Researcher: The target is the transcriptional regulator MraZ, possibly just one domain of it: MFFFGEFNYKLDEKGRIPVPPRFRIPLKDGFFLTPGPDNCINAYSIREWQTLSEKINSAVSSPSKLRKLKRAVFGQAFPAAIDGQGRVSLPESLRLHAGIAAEAVVVGVSDHLEIWAKETWDIEKADDQEQAWQILEGLENR

The starting design is a 71-residue minibinder: GVEKQRKSDYRAFKILAAKFSEEDKKEFFRLFGQAYEIRKKHDDEVDMDEEDLKEFMRLYEKMYEIAERNR

Folding the sequences together gives this model.
């Protein structure tokens, strides 16, 4: 749980964004980009990637559902690295999935990063703020 | 602004550090304070000059190591 905050960046002509300096340490040895269940790109450190794999393998209730989940998460994943200018290249297929064109927001969500199109993030952020209290209230009523 | 980000970061780090030993909490927030003194000189983290960026990342590396050993 070292990933938190939001950081707004413009993509360069090569489809790259800066990685926030504070996040470069946990990502320095490489990381994975995968399409998120929302319209965003998920970025996982090697450690968090392994944790995600363990959780998915242990959550199997149906072999067919497990195979579909593995394909969606791991089968569409890209290895990534921070380049010499402190940037990461966002694969075109992932940019299309997230609707990212000119501006992106890097958001820390505890155990990974999410990369959103700026416009989509502004809408999602407002909805999340409203729903977060409803979700928390539901947990307290359990 | 930078001060608003600092307050938000501090709040998040207080939650993270709640389970740290008192020694680790003290060291963690000492490092955070030093990193903030560098951060506040710049409009954005990515705008840091080479020397400030190197020191900022060194301080965050130590903070990350503390967080990892308390995982």
């Amino acid at each position: 749980m070292f990933f938190f905050g939001e950081f707004n960046y413009k993509l360069d002509e090569k489809g790259r964004i800066p990685v926030p300096p504070r996040f470069r340490i946990p990502l320095k040895d490489g990381f994975f980009l995968t399409p998120g269940p929302d319209n965003c790109i998920n970025a996982y450190s090697i450690r968090e990637w392994q944790t995600l794999s363990e959780k998915i393998n242990s959550a199997v209730s149906s072999p067919s559902k497990l195979r579909k989940l593995k394909r969606a998460v791991f089968g569409q994943a890209f290895p990534a690295a921070i380049d010499g200018q402190g940037r990461v290249s966002l694969p075109e297929s992932l940019r299309l999935h997230a609707g990212i064109a000119a501006e992106a927001v890097v958001v820390g969500v505890s155990d990974h990063l999410e990369i959103w199109a700026k416009e989509t993030w502004d809408i999602e952020k407002a909805d999340d703020q409203e729903q977060a209290w409803q979700i928390l209230e539901g947990l307290e009523n359990r | 602004g930078v001060e608003k980000q600092r307050k938000s970061d501090y709040r998040a780090f207080k939650i993270l550090a709640a389970k740290f030993s008192e020694e680790d909490k003290k060291e963690f927030f000492r490092l955070f304070g030093q990193a903030y003194e560098i951060r506040k000189k710049h409009d954005d983290e990515v705008d840091m000059d080479e020397e400030d960026l190197k020191e900022f990342m060194r301080l965050y590396e130590k903070m990350y190591e503390i967080a990892e050993r308390n995982r």

Where does it sit?

Modeller: It covers the target's N-terminal Met1, Phe2 and Phe4 and the stretch from Pro21 to Pro26, reaching Arg47 and Glu48. Structures and outcomes here are all computed by a prediction model, with nothing measured in a lab. Each variant is compared with the baseline, the best design so far.

Researcher: Take Asp9Ile, Ala12Leu and Met57Tyr. Binder Asp9 forms a salt bridge with target Arg22, Asp9 and Ala12 touch target Phe4, and Met57 meets target Arg24 and Ile25.

Modeller: Predicted affinity falls sharply, and the binder cannot be placed reliably. Losing the salt bridge or adding bulk could be responsible.

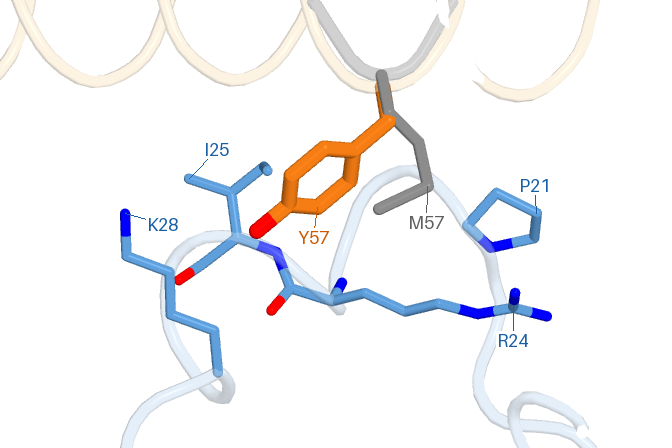
Met57Tyr near target Pro21, Arg24 and Ile25, with the old side chain gray, the new one orange and target residues blue. Only one of the repeated predictions is pictured each time, with dashes for its possible hydrogen bonds; some don't hold up in repeat predictions, and the text doesn't count them.

Researcher: What about Ala12Val, Glu45Thr and Glu68Asp? Besides Ala12, these replace Glu45, a loop residue against target Pro21 and Arg22, and Glu68, which pairs with target Arg47.

Modeller: They are predicted to diminish binding greatly, leaving no dependable pose. Threonine lacks the charge for Arg22, and aspartate may fall short of Arg47.

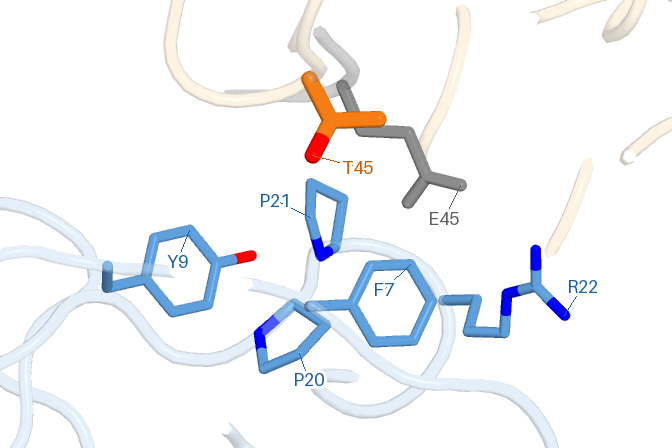
Glu45Thr beside target Pro21 and Arg22.

Researcher: And Tyr60Trp, Tyr64Glu and Glu68Asp? In the binder's third helix, Tyr60 touches target Phe2 and Arg22, and Tyr64 covers target Phe2, Ile25 and Pro26.

Modeller: Predicted affinity falls. Trp60 adds target Ile25, but Glu64 leaves Ile25 and Pro26 for Met1 and Phe2, and Asp68 loses the salt bridge. A carboxylate probably suits that nonpolar patch poorly.

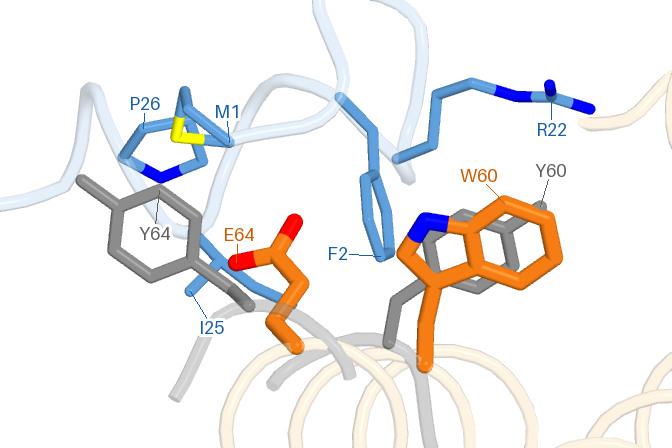
Tyr64Glu and Tyr60Trp with target Phe2, Arg22, Ile25 and Pro26.

Researcher: How do Phe13Met, Glu45Tyr and Arg71Tyr fare? Alongside Glu45, they replace first-helix Phe13, against target Phe2 and Phe4, and terminal Arg71, which pairs with target Glu48 near the like-charged Arg47.

Modeller: Predicted affinity falls steeply, and the docking is uncertain. Aromatic packing and two salt bridges are at stake together, so the blame cannot be divided.

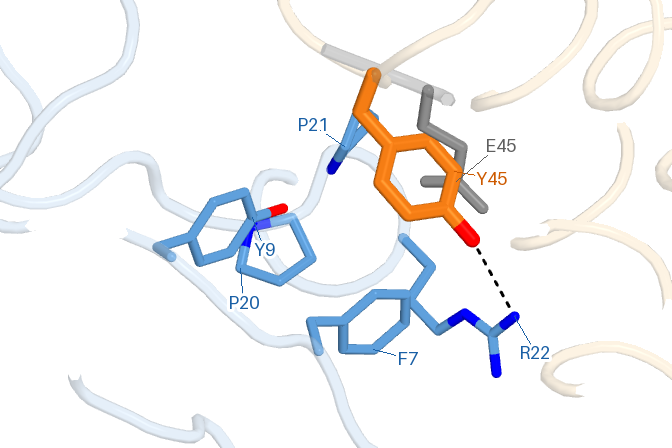
Glu45Tyr near target Phe7, Pro21 and Arg22.

Researcher: Consider Leu16Ile, Glu45Gln and Tyr60Ala. Binder Leu16 touches target Met1, while Glu45 and Tyr60 both meet target Arg22.

Modeller: This variant is predicted to diminish binding severely, with no trustworthy pose. Glutamine keeps glutamate's shape without its charge, and alanine removes a whole ring; either could matter.

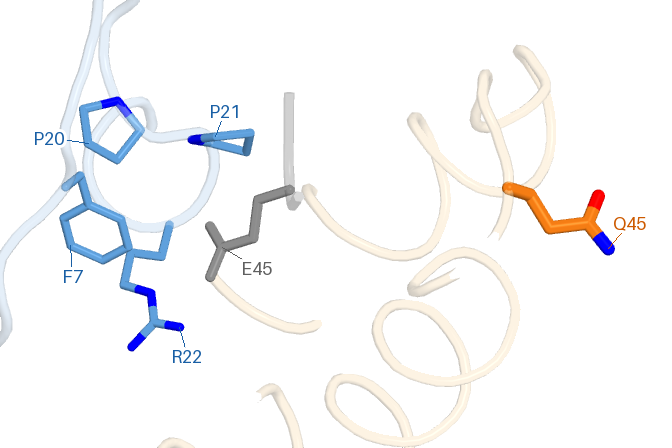
Glu45Gln beside target Pro21 and Arg22.

Researcher: What does Glu45Val do alone, replacing that salt bridge partner of target Arg22?

Modeller: Predicted affinity falls sharply, and no reliable complex emerges. This isolates binder position 45, which likely needs glutamate's charge and reach.

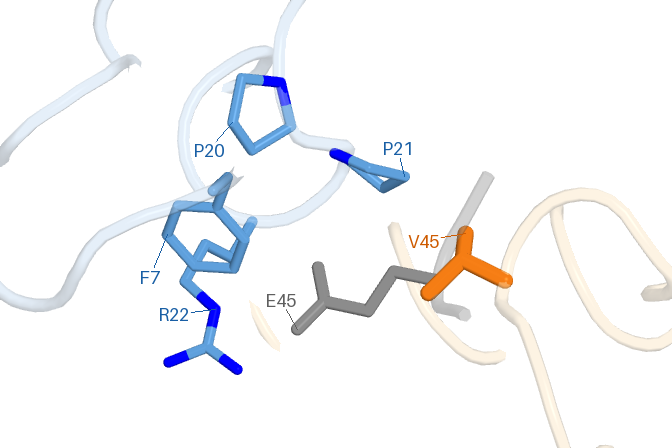
Glu45Val with target Phe7, Pro21 and Arg22.

Researcher: And Asp44Phe? That binder loop residue only grazes target Tyr9.

Modeller: It is predicted to diminish binding greatly, with the placement uncertain. So light a contact doesn't explain that; aspartate may help shape the loop that presents Glu45.

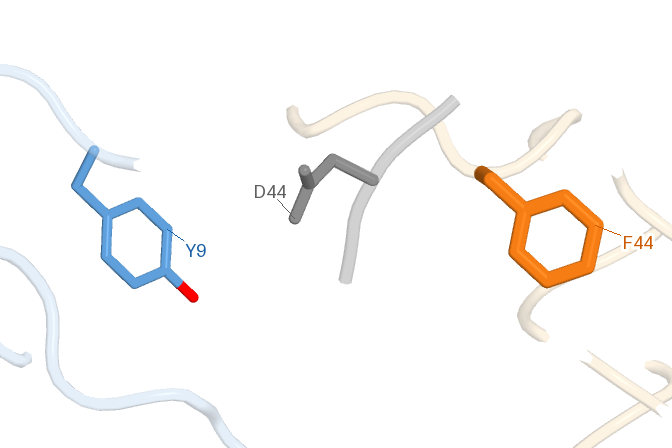
Asp44Phe beside target Tyr9.

Researcher: What of Asp9Asn, Glu68Arg and Arg71Lys? The old residues pair with target Arg22, Arg47 and Glu48, respectively.

Modeller: Predicted affinity falls a long way, without a credible pose. Asn9 is neutral and Arg68 could repel target Arg47, so poorer charge matching is plausible.

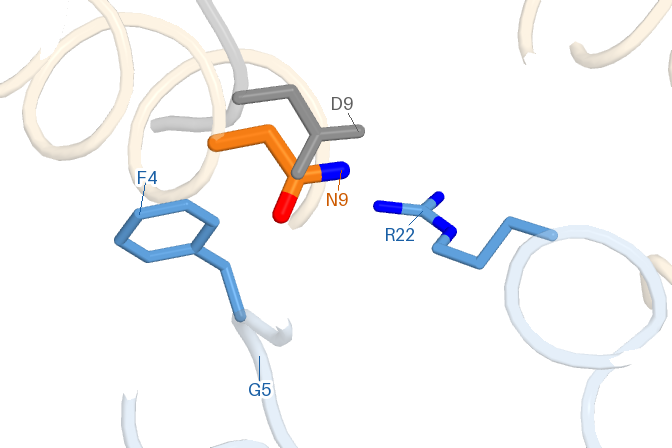
Asp9Asn near target Phe4 and Arg22.

Researcher: Take Tyr10Leu, Asp43Lys and Glu61Lys. Binder Tyr10 and Asp43 have no lasting target contacts, while Glu61 touches target Ile25 and pairs with target Lys28.

Modeller: Predicted affinity rises, and this becomes the baseline. Lys61 keeps Ile25 without the salt bridge, and Leu10 and Lys43 stay off the target. Binder Glu45 packs closer to target Arg22, while Asp9 leaves target Phe4. The contacts don't clearly explain the gain, but the Lys28 pairing seems dispensable.

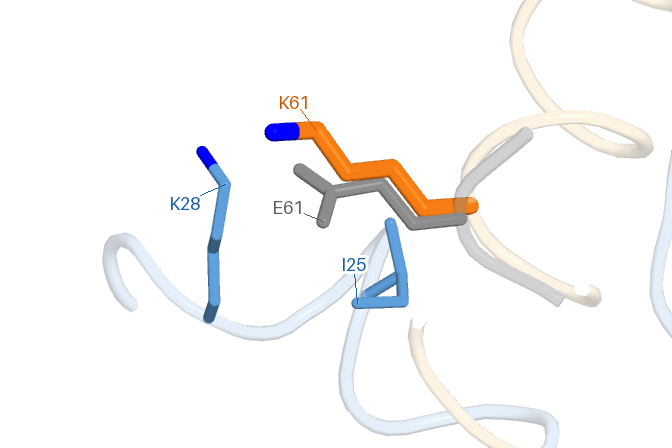
Glu61Lys with target Ile25 and Lys28.

Researcher: How about Ala12Met, Leu16Phe and Tyr60Lys? The old residues cover target Phe4, Met1, Phe2 and Arg22 between them.

Modeller: Together they are predicted to diminish binding heavily, and the pose is unresolved. The larger side chains may crowd the target's N-terminus, and Lys60 would bring positive charge toward Arg22.

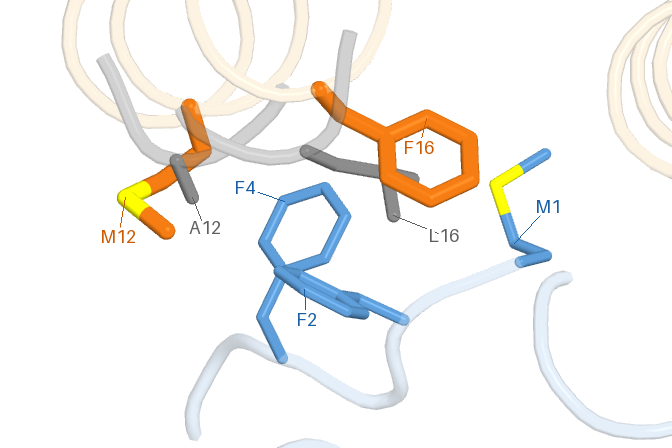
Leu16Phe and Ala12Met with target Met1, Phe2 and Phe4.

Researcher: And Glu45Lys, Met57Ala and Arg71Gly? Binder Glu45 now touches target Phe7 and Pro21 and holds Arg22 by both a salt bridge and a backbone hydrogen bond. Met57 meets target Arg24, and Arg71 still pairs with target Glu48.

Modeller: Predicted affinity falls drastically, leaving the arrangement in doubt. Reversing the charge facing Arg22 is a likely cause, though the other replacements also remove contacting side chains.

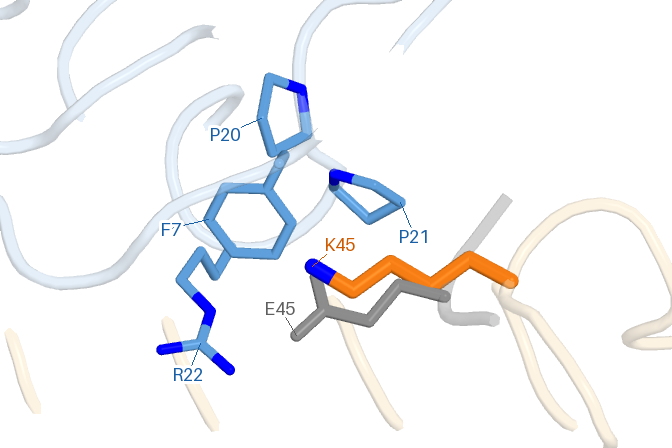
Glu45Lys near target Phe7, Pro21 and Arg22.

Researcher: Consider Gln5Lys, Tyr64Phe and Arg71Ala. Binder Gln5 brushes target Phe7 and Arg22, Tyr64 covers target Phe2, Ile25 and Pro26, and Arg71 meets target Arg47 and Glu48.

Modeller: Predicted affinity falls markedly. Lys5 touches target Phe7 and hydrogen-bonds to the backbone of target Glu6, and Phe64 keeps tyrosine's partners. However, Ala71 loses its contacts and binder Met63 leaves target Phe2. Those losses may outweigh the additions.

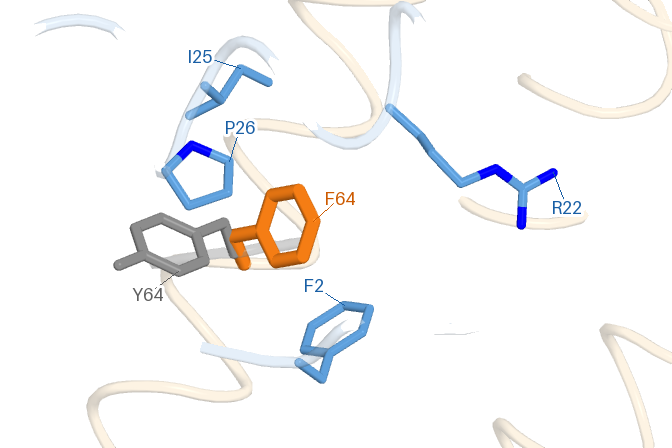
Tyr64Phe with target Phe2, Arg22, Ile25 and Pro26.

Researcher: What about Tyr36Phe, Val46Ala and Tyr64Phe? Binder Tyr36, in the second helix, makes no steady contact, and loop residue Val46 touches target Tyr9 and Pro21.

Modeller: These are predicted to boost binding and join the baseline. Phe36 stays off the target, and Phe64 again keeps its partners. Ala46 touches target Tyr9 and Pro18, while binder Asp44 now rests against Tyr9 and hydrogen-bonds to it. Smaller alanine may let the loop settle, though no replacement is isolated. Tyr64Phe appears in both a gain and a loss, so its companions probably decide.

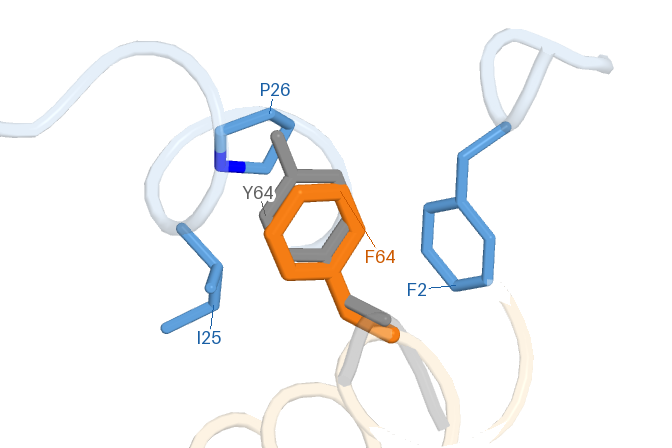
Tyr64Phe with target Phe2, Ile25 and Pro26.

Researcher: Take Asp9Glu, Lys19Gln and Asp44Pro. Binder Asp9 pairs with target Arg22, Lys19 has no regular partner, and Asp44 has that bond to target Tyr9.

Modeller: Predicted affinity falls steeply, with no convincing pose. Proline cannot supply the side-chain hydrogen bond and may distort the loop, while Glu9 changes the acid's reach.

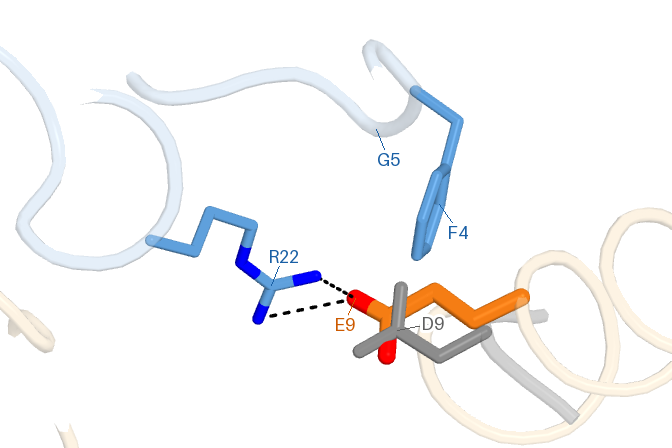
Asp9Glu near target Phe4 and Arg22.

Researcher: And Ala12Ser alone, where the binder's alanine lies against target Phe4?

Modeller: Predicted affinity rises, so serine is carried forward. It still touches Phe4, and the contacts don't explain the improvement. A small side chain seems to suit this spot, since the larger ones so far appear only in poorer variants.

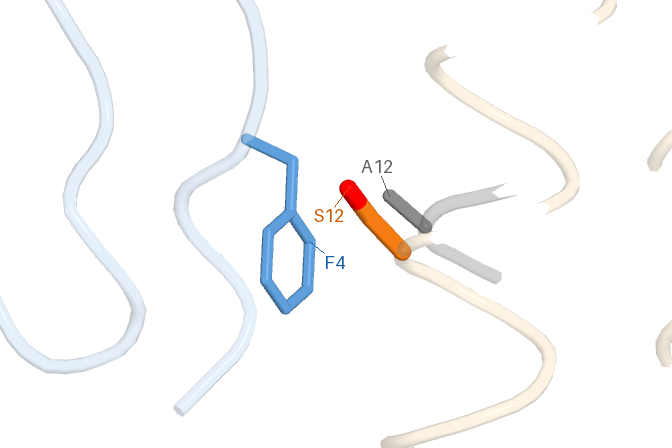
Ala12Ser beside target Phe4.

Researcher: How do Ser12Arg, Glu45Ile and Phe64Gln fare? The old residues meet target Phe4, the Arg22 region and the patch around Ile25, respectively.

Modeller: They are predicted to diminish binding greatly, and the binder has no reliable position. Losing Glu45 might suffice, as with valine, but added bulk at 12 and the missing ring at 64 could contribute.

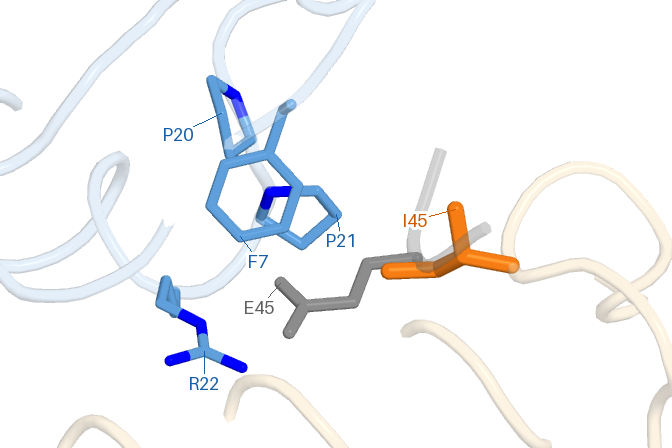
Glu45Ile with target Phe7, Pro21 and Arg22.

Researcher: What of Phe13Met, Met57His and Met63Ile? Binder Phe13 touches target Phe2 and Phe4, Met57 touches target Pro21 and Arg24, and Met63 touches target Phe2.

Modeller: Predicted affinity falls substantially. His57 keeps its partners and adds a hydrogen bond to the Pro21 backbone, and binder Asp9 regains Phe4. But Met13 only skims Phe4, Ile63 loses contact, binder Leu16 leaves Phe4 and binder Phe28 leaves Phe2. Thinner cover over those target rings probably outweighs the new bond.

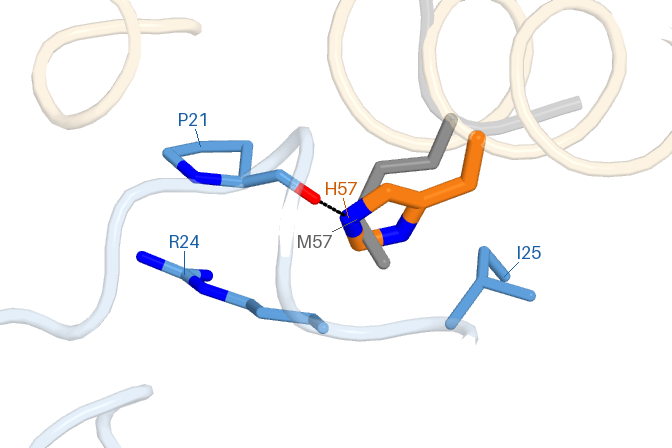
Met57His with target Pro21, Arg24 and Ile25.

Researcher: Consider Leu53Glu, Lys61Met and Glu68Asp. These third-helix residues meet target Pro21, Ile25 and Arg47, in that order.

Modeller: The variant is predicted to diminish binding severely, with the pose uncertain. Glu53 would press a charge against nonpolar proline, and Asp68 may again be too short.

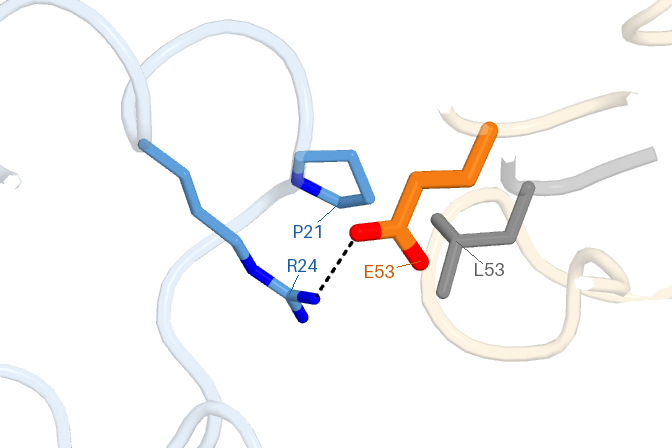
Leu53Glu near target Pro21 and Arg24.

Researcher: And Phe56Tyr, Lys61Arg and Ala67Gly? Binder Phe56 touches target Pro21 and Arg22, Lys61 touches target Ile25, and Ala67 touches target Phe2.

Modeller: Predicted affinity falls sharply. Arg61 keeps Ile25, but Tyr56 retains only Pro21 and Gly67 loses Phe2. Binder Asp44 and Glu45 also lose packing against target Tyr9 and Arg22. The added hydroxyl may disturb that region, and glycine may loosen the helix.

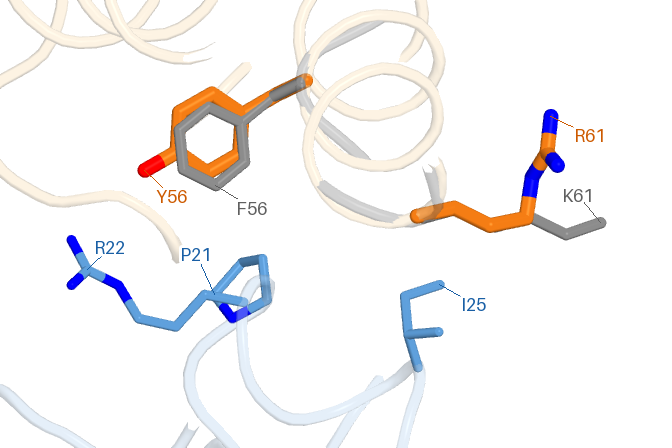
Phe56Tyr and Lys61Arg with target Pro21, Arg22 and Ile25.

Researcher: Which design is best overall?

Modeller: The baseline carrying Tyr10Leu, Ala12Ser, Tyr36Phe, Asp43Lys, Val46Ala, Glu61Lys and Tyr64Phe. Its predicted affinity is far above the starting design's, and its modelled interface is confident. The sequence is: GVEKQRKSDLRSFKILAAKFSEEDKKEFFRLFGQAFEIRKKHKDEADMDEEDLKEFMRLYKKMFEIAERNR

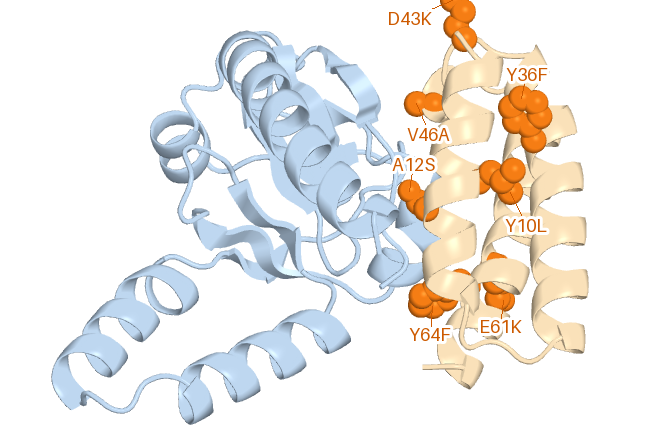
The whole final complex, with the target pale blue, the binder pale orange and side chains differing from the start as orange spheres.

Researcher: So what does this target want from a binder?

Modeller: The predictions favor acids around target Arg22, above all binder Glu45, supported by Asp9. In the same loop as Glu45, they favor Asp44 and a small Ala46 against target Tyr9.

They also favor a largely nonpolar face. Binder Phe13, Leu16, Phe28, Tyr60, Met63 and Ala67 enclose target Met1, Phe2 and Phe4, with a small Ser12 beside Phe4. Binder Leu53, Phe56 and Met57 cover target Pro21, and an aromatic ring at 64 spans target Phe2, Ile25 and Pro26. At the edge, binder Glu68 and Arg71 complement target Arg47 and Glu48, whereas position 61 can do without a salt bridge.

The predictions most directly disfavor valine at binder position 45 and phenylalanine at 44. On evidence from combined replacements, they also argue against other substitutes for Glu45, bulk at 12, charges at 53, 60 or 64, shortening Glu68, removing Arg71, and thinning the packing around target Phe2 and Phe4.